Researcher: This site on a Bacillota pseudouridine synthase mixes exposed hydrophobic side chains with charged and polar ones. How does a minibinder cover the first kind while accommodating the rest?

The target sequence is MLRLDKFLCEMKTGTRSQVKALVKKGAVTVNGITAKSPEQKIDENSDCICVNSSEVSYRKYVYFMLHKPAGYVSATRDNHDKTVLDLMRAQKNPLLDRELFPVGRLDKDTEGLLLITDDGELTHRLLSPSRHVPKTYYVEIDGCLSEEQQMSLRQGVDIGEKRRQTDGTQEYVPEKTRPAGITQAVQDEFCSDRAESAWLLTITEGKFHQVKRMMQAVGRNVVYLKRLSMGELRLDEKLARGEFRELTKDEVKKLM

The starting binder, 64 residues long, is SAEEWIEDFLELLREDLEKGVSPSDIKQFIEEIEEAFEVAYGPEKFKELKRKIRKVLYDHYFLR

Predicted starting complex, target first:
């Protein structure tokens, strides 16, 4: 049970004073009946609340699937580059006024599935390294992968680097990846004119630039990268590059 | 609330540390969560989160 004015504010119908004004002028109905006061109680799960004859549904959190295009950074603001939130907020949608953030990051030149939400607990669980949430990428590379290279990727490869220690020396710090899945992709055309082969790679971790560093470890360069899934959430094939939509309730449940 | 988010994250961070998650994975997890938190709650609450994270890391790496 919520106060009507709180419900409408949380659903981004307006400011508290704007919401109170809407109720006072008779623009708000509860189950078809003009609301009597902003303070009246409603059942957010069962009552039908309308503002100017448009239904307002209860959303504790919002979840958007974005087919991220290249050229945008995975952030809410940036001093130099356009962000995924800039892209989304070009569309007039009150739900986009919430304190939204991307769940994880895709590089500026990486495309594909990016979840945008205001649900912090879900974000923590999806990004926690020990949860091993699987992610599948479509990857184009500048050569082929032999069976030996594929086996190395499946078993785990060292993507380590030299790092400056607290005593000022440089030391090689190994970083072996977890077991991964890799299969050759089936496609009509490559997305990059530099591509020589394409692969589906499934990893259960999210180390910085991991896919690119894994391919480098087996002697290949990534020339196109697109995230297809995260956990049980899959990029909607009908969602064009740069488009977004709310997750369905079933999709949200699959992430819980 | 900011406090609920902070406590939820710190609990998960402690769990990951106890499970032996590598320092580089821990660093990246922290960075991603810090970015989302600063967006949601602004720079002043962000400083509070960073201080509490440093304490959790110090307790794990230095006092164990």
């Amino acid at each position: 049970m919520l106060r009507l004015d709180k419900f409408l504010c949380e659903m981004k119908t307006g400011t508290r004073s704007q919401v109170k004004a809407l109720v006072k002028k008779g623009a708000v109905t509860v189950n078809g009946i003009t609301a009597k006061s902003p303070e009246q109680k409603i059942d957010e799960n069962s009552d039908c609340i309308c503002v100017n004859s448009s239904e307002v549904s209860y959303r504790k959190y919002v979840y958007f699937m974005l087919h991220k295009p290249a050229g945008y950074v995975s952030a809410t603001r940036d001093n130099h580059d356009k962000t995924v939130l800039d892209l989304m907020r070009a569309q007039k949608n009150p739900l986009l006024d919430r304190e939204l953030f991307p769940v994880g990051r895709l590089d500026k030149d990486t495309e594909g599935l990016l979840l945008i939400t205001d649900d912090g607990e879900l974000t923590h669980r999806l990004l926690s390294p020990s949860r091993h949430v699987p992610k599948t990428y479509y990857v184009e590379i500048d050569g082929c992968l032999s069976e030996e290279q594929q086996m190395s990727l499946r078993q785990g490869v060292d993507i380590g680097e030299k790092r400056r220690q607290t005593d000022g020396t440089q030391e090689y710090v190994p970083e072996k990846t977890r077991p991964a899945g890799i299969t050759q992709a089936v496609q009509d055309e490559f997305c990059s004119d530099r591509a020589e082969s394409a692969w589906l790679l499934t990893i259960t971790e999210g180390k910085f630039h991991q896919v690119k560093r894994m391919m480098q470890a087996v002697g290949r360069n990534v020339v196109y990268l697109k995230r297809l899934s995260m956990g049980e959430l899959r990029l909607d094939e009908k969602l064009a590059r740069g488009e977004f939509r709310e997750l369905t309730k079933d999709e949200v449940k699959k992430l819980m | 609330s900011a406090e609920e988010w902070i406590e939820d994250f710190l609990e998960l961070l402690r769990e990951d540390l106890e499970k032996g998650v590598s320092p580089s994975d821990i660093k990246q997890f922290i960075e991603e969560i810090e970015e989302a938190f600063e967006v949601a709650y602004g720079p002043e609450k962000f400083k509070e989160l960073k201080r509490k994270i440093r304490k959790v890391l110090y307790d794990h790496y230095f006092l164990r």

Modeller: All the structures and outcomes here are computed, not measured. Each variant mutates the baseline, meaning the best binder so far, and is compared with it.

Researcher: Does Asp16His, in helix 1, make the binder bind better?

Modeller: No, predicted binding is far worse. Asp16 hydrogen-bonds to the target's Ser128 and Ser130. The histidine cannot be placed reliably, so a poor fit for its ring is only a guess.

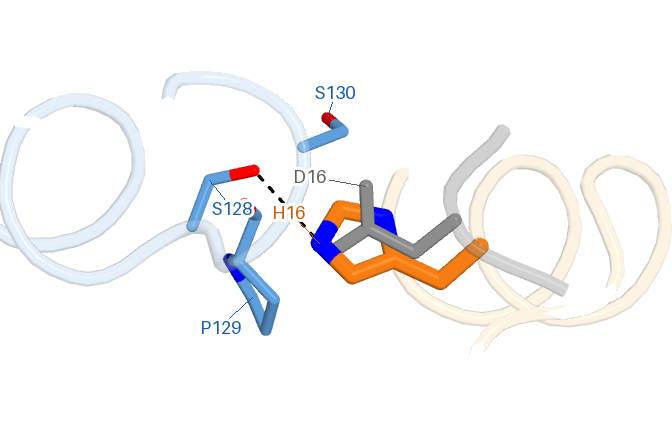
Asp16His, with the old side chain gray, the new one orange, and target Ser128, Pro129 and Ser130 blue. Each close-up shows one of several predicted models, with close polar atoms joined by dashes; the discussion ignores those that don't recur across predictions.

Researcher: Explain what Ser24Asp with Glu35Asp does in helix 2.

Modeller: The pair leaves predicted binding about unchanged and is not kept. Position 24 trades a hydrogen bond to target Glu175 for a salt bridge to target Arg163. Position 35, previously in marginal contact, pairs with target Arg105. Salt bridges may barely repay the cost of shedding water.

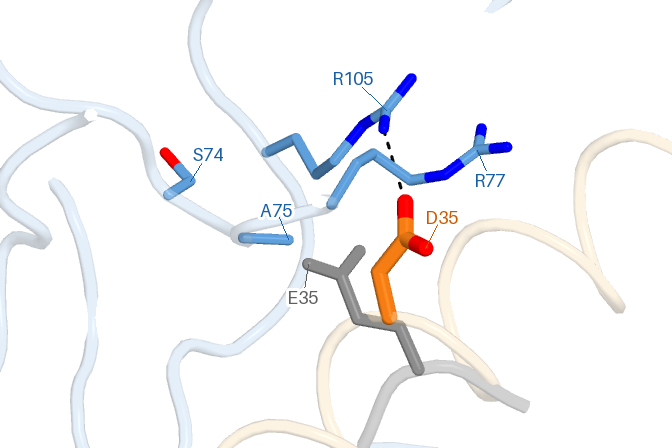
Glu35Asp beside target Ser74, Ala75, Arg77 and Arg105.

Researcher: Would Leu12Tyr, in helix 1, improve, impair or maintain binding?

Modeller: It is predicted to improve binding and becomes the baseline. Leucine rests against target His124. Tyrosine keeps that contact, reaches the target's Arg125 and Arg131, and hydrogen-bonds to its Glu121. A ring with a polar tip seems to suit this charged patch.

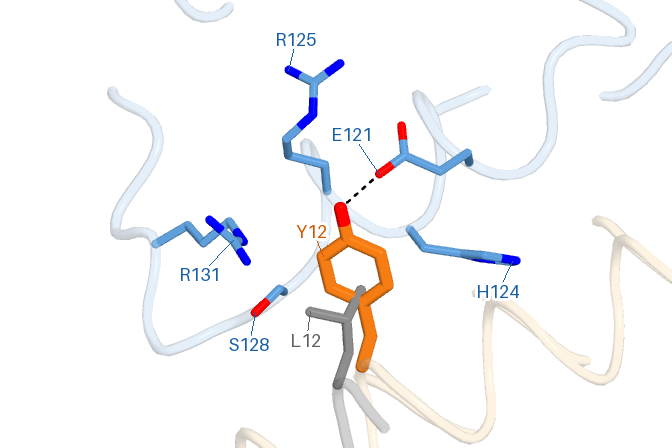
Leu12Tyr among target Glu121, His124, Arg125 and Arg131.

Researcher: Does the variant with Ser24His and Ile33His bind less well than that baseline?

Modeller: Yes, far less well in the prediction. Position 24 stays peripheral, while position 33, also in helix 2, shifts from target His124 to Thr123. The binder's Trp5 and Phe9 lose contacts with His124. That disturbance may be the cost, though neither mutation is isolated.

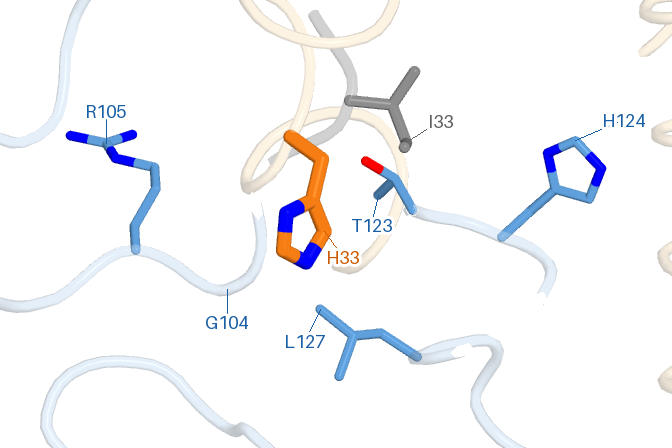
Ile33His near target Thr123, His124 and Leu127.

Researcher: Does Tyr41Phe, in helix 2, strengthen binding?

Modeller: No, modelled binding stays about the same, so tyrosine remains. Either ring lies against target Glu99, suggesting that the hydroxyl adds little.

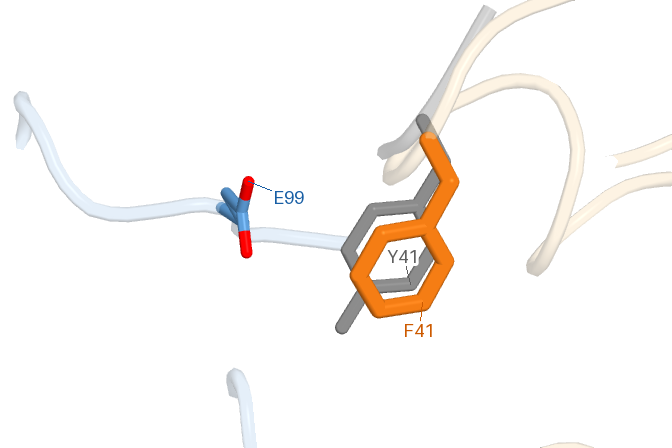
Tyr41Phe beside target Glu99.

Researcher: What does Phe9Val do in helix 1?

Modeller: It greatly impairs predicted binding. Valine still touches target His124, but the backbone hydrogen bond between these positions disappears, and binder Tyr12 loses its hold on target Glu121. The larger ring probably helps seat the helix.

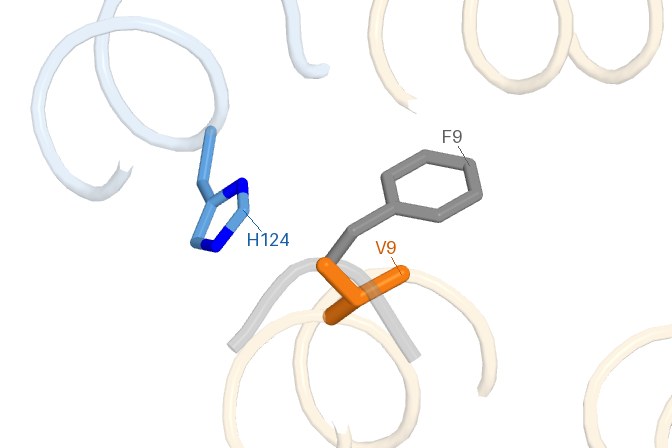
Phe9Val beside target His124.

Researcher: Estimate the effect of Asp16Ala.

Modeller: It is expected to maintain binding, and the baseline stands. Alanine only grazes the target's Pro129 and Ser130, giving up the hydrogen bonds to Ser128 and Ser130. Those bonds look dispensable, so histidine's problem is more plausibly its bulk.

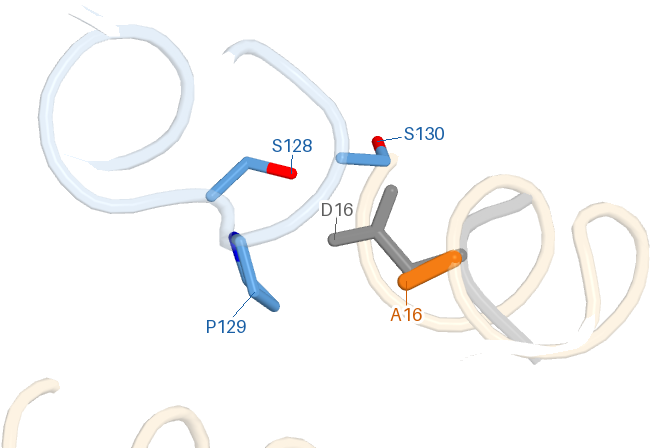
Asp16Ala near target Ser128, Pro129 and Ser130.

Researcher: Does the Asp8Ser variant bind less well than the baseline?

Modeller: No, it is predicted to bind better, and it is carried forward. In the baseline, this helix 1 aspartate scarcely reaches the target's Glu121 and His124. Serine hydrogen-bonds to His124, and removing a negative charge near Glu121 may also help.

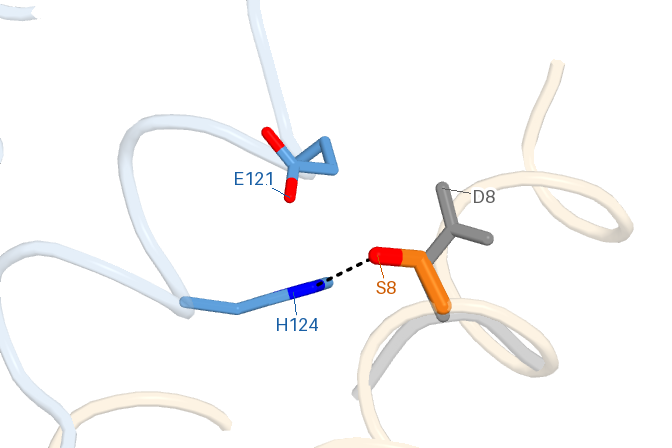
Asp8Ser beside target Glu121 and His124.

Researcher: Do Glu15Trp and Asp16Asn together improve binding?

Modeller: No, computed binding is worse. Asn16 retains the hydrogen bonds to target Ser128 and Ser130. Its neighbour Trp15 leans on Ser130 but forfeits glutamate's salt bridge to target Arg131. That loss is a plausible cause, though the two effects cannot be separated.

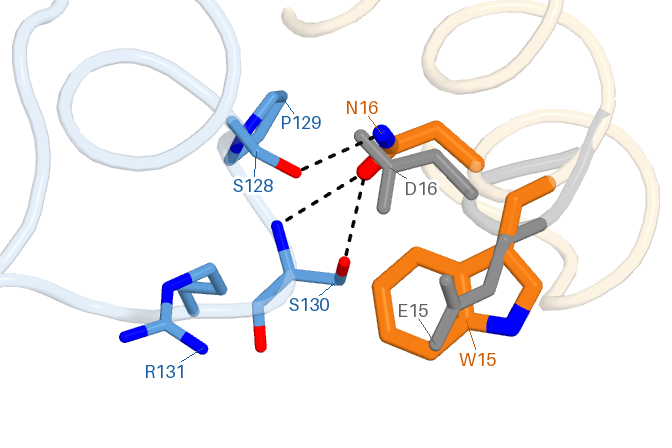
Glu15Trp and Asp16Asn along target Ser128, Pro129, Ser130 and Arg131.

Researcher: Explain what Ile33Ser does to binding.

Modeller: It leaves predicted binding about unchanged, and isoleucine stays. Serine gives up the packing against target His124 and just brushes target Leu127. Isoleucine's contact therefore seems optional, and the earlier histidine here may instead crowd the interface.

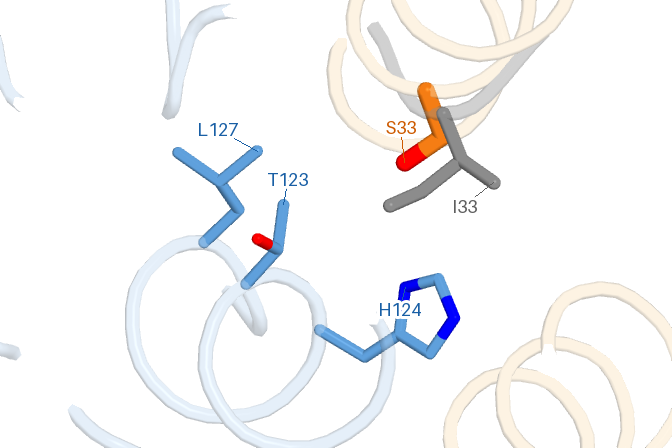
Ile33Ser near target Thr123, His124 and Leu127.

Researcher: Would Ser8Gln with Glu32Leu improve, impair or maintain binding?

Modeller: The pair is expected to impair it. Leu32, in helix 2, settles against the target's Arg105 and Leu127, which glutamate only skims. Gln8 meets target Glu121 but lacks serine's hydrogen bond to target His124. The added packing may not offset that loss, although either mutation could be responsible.

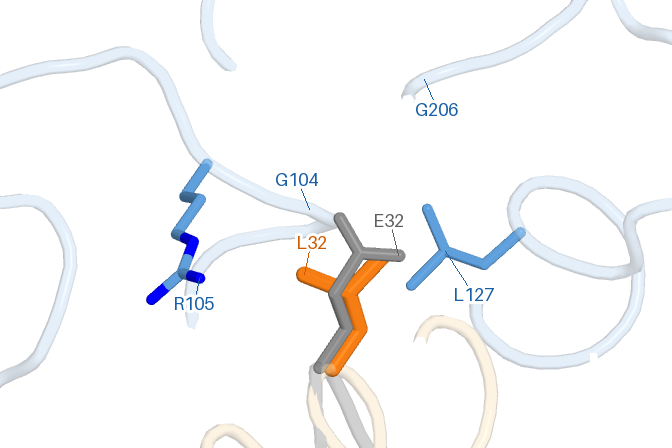
Glu32Leu among target Gly104, Arg105, Leu127 and Gly206.

Researcher: Does the variant with Trp5Met and Ser8His bind less well?

Modeller: Yes, less well, according to the prediction. Trp5, in helix 1, spans the target's Phe101, Gly120 and His124, whereas methionine reaches only Phe101. His8 lies against target Glu121, and both positions lose their hydrogen bonds to His124. Reduced coverage and lost bonds may both contribute.

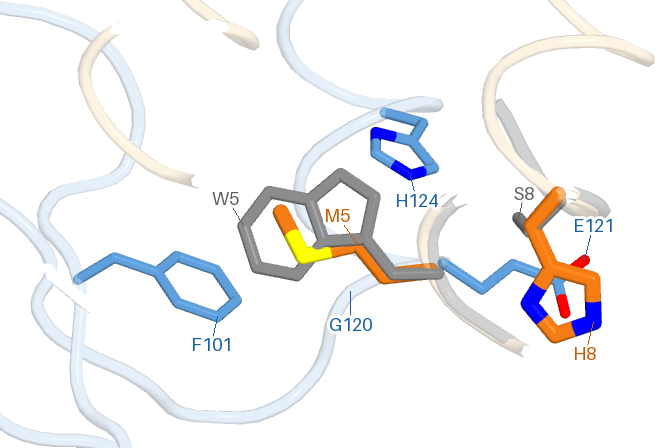
Trp5Met and Ser8His near target Phe101, Gly120, Glu121 and His124.

Researcher: Does Asp16Glu with Ala40Arg make binding stronger?

Modeller: No, modelled binding is far weaker. Glu16 presses against the target from Ser128 to Ser130, still hydrogen-bonding to Ser130. Arg40, in helix 2, touches target Glu99 as alanine does. Elsewhere, binder Trp5 leaves target Phe101, and binder Glu15 loses its salt bridge to target Arg131. Either longer side chain might displace the binder.

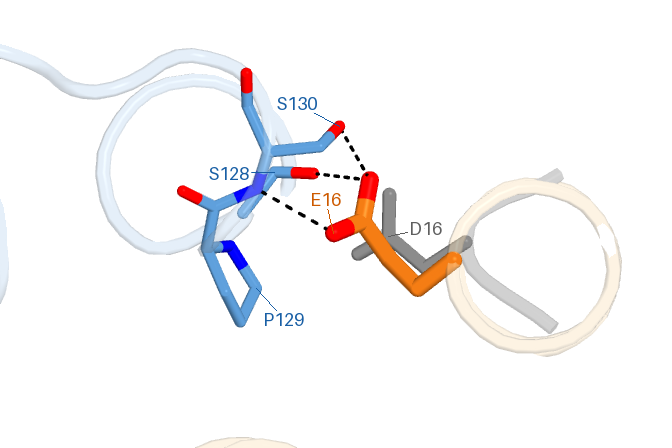
Asp16Glu beside target Ser128, Pro129 and Ser130.

Researcher: What does Asp25Ile do in helix 2?

Modeller: It impairs predicted binding. Both side chains contact target Pro129, but isoleucine cannot form the salt bridge to target Lys207. That pairing apparently outweighs any repulsion between the aspartate and nearby target Glu175.

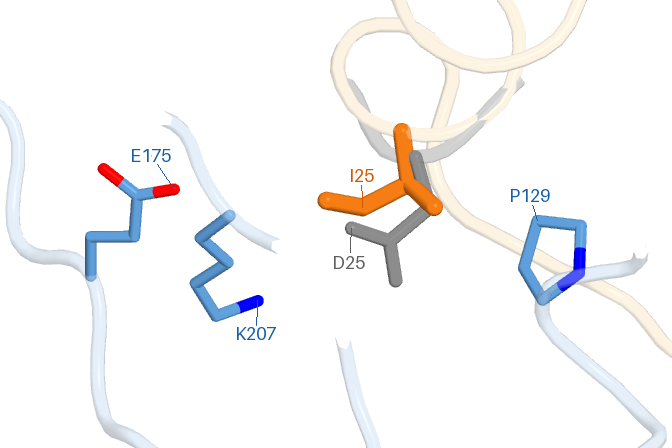
Asp25Ile among target Pro129, Glu175 and Lys207.

Researcher: Estimate the effect of Phe29Met, a turn further along.

Modeller: It is expected to weaken binding. Phenylalanine covers the target's Leu127, Ser128 and Pro129, while methionine retains only Pro129. A broad, rigid ring probably fits this surface better than a flexible chain.

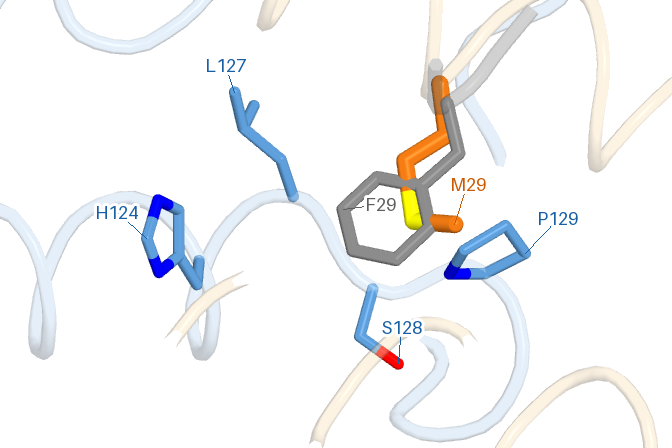
Phe29Met near target Leu127, Ser128 and Pro129.

Researcher: Does the variant with Ala40Lys and Phe46Leu bind less well than the baseline?

Modeller: No, it is predicted to bind better, and both mutations are kept. Lys40 preserves the contact with target Glu99 and adds a hydrogen bond to the backbone of target Asp118, which Arg40 does not make. Position 46, in helix 3, has no consistent target contact with either side chain. Lysine is the more visible explanation, but no variant isolates it.

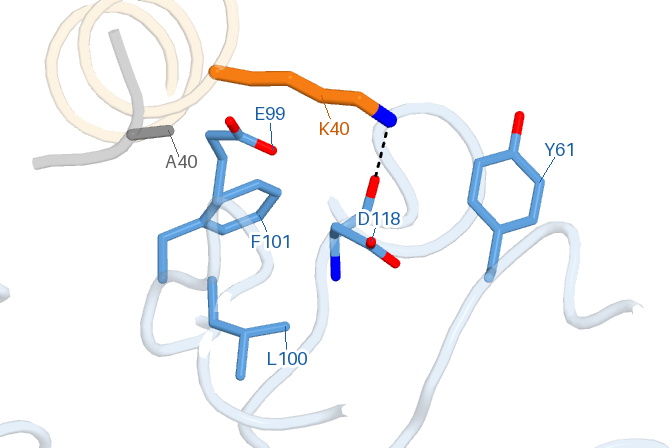
Ala40Lys among target Tyr61, Glu99, Phe101 and Asp118.

Researcher: Which design is best overall?

Modeller: The one carrying Asp8Ser, Leu12Tyr, Ala40Lys and Phe46Leu. It is predicted to bind far better than the start, with a confidently modelled interface.

Its sequence is SAEEWIESFLEYLREDLEKGVSPSDIKQFIEEIEEAFEVKYGPEKLKELKRKIRKVLYDHYFLR

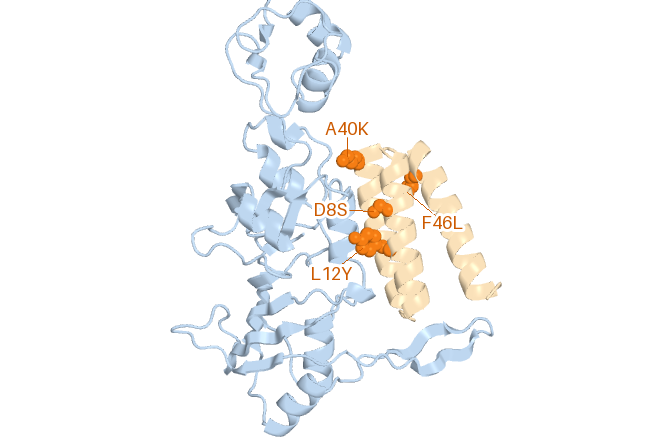
The final complex, with the target pale blue, the binder pale orange, and side chains that differ from the start as orange spheres.

Researcher: What does this target want from a binder?

Modeller: The predictions favor aromatic side chains around the target's His124: Phe9, Tyr12 and probably Trp5 on the binder, with a small, neutral serine at position 8. On helix 2, they favor Phe29 across target Leu127 to Pro129, and Asp25 opposite target Lys207. Lys40, reaching the backbone of target Asp118, is favored in combination with binder Leu46.

Binder positions 16 and 33 tolerate smaller residues, but every variant enlarging 16 fares worse, as does the one with histidine at 33, though most carry a second mutation. The predictions advise against crowding those positions, replacing the rings at 9 and 29 with aliphatic chains, or trading the charge at 25 for a hydrophobic group.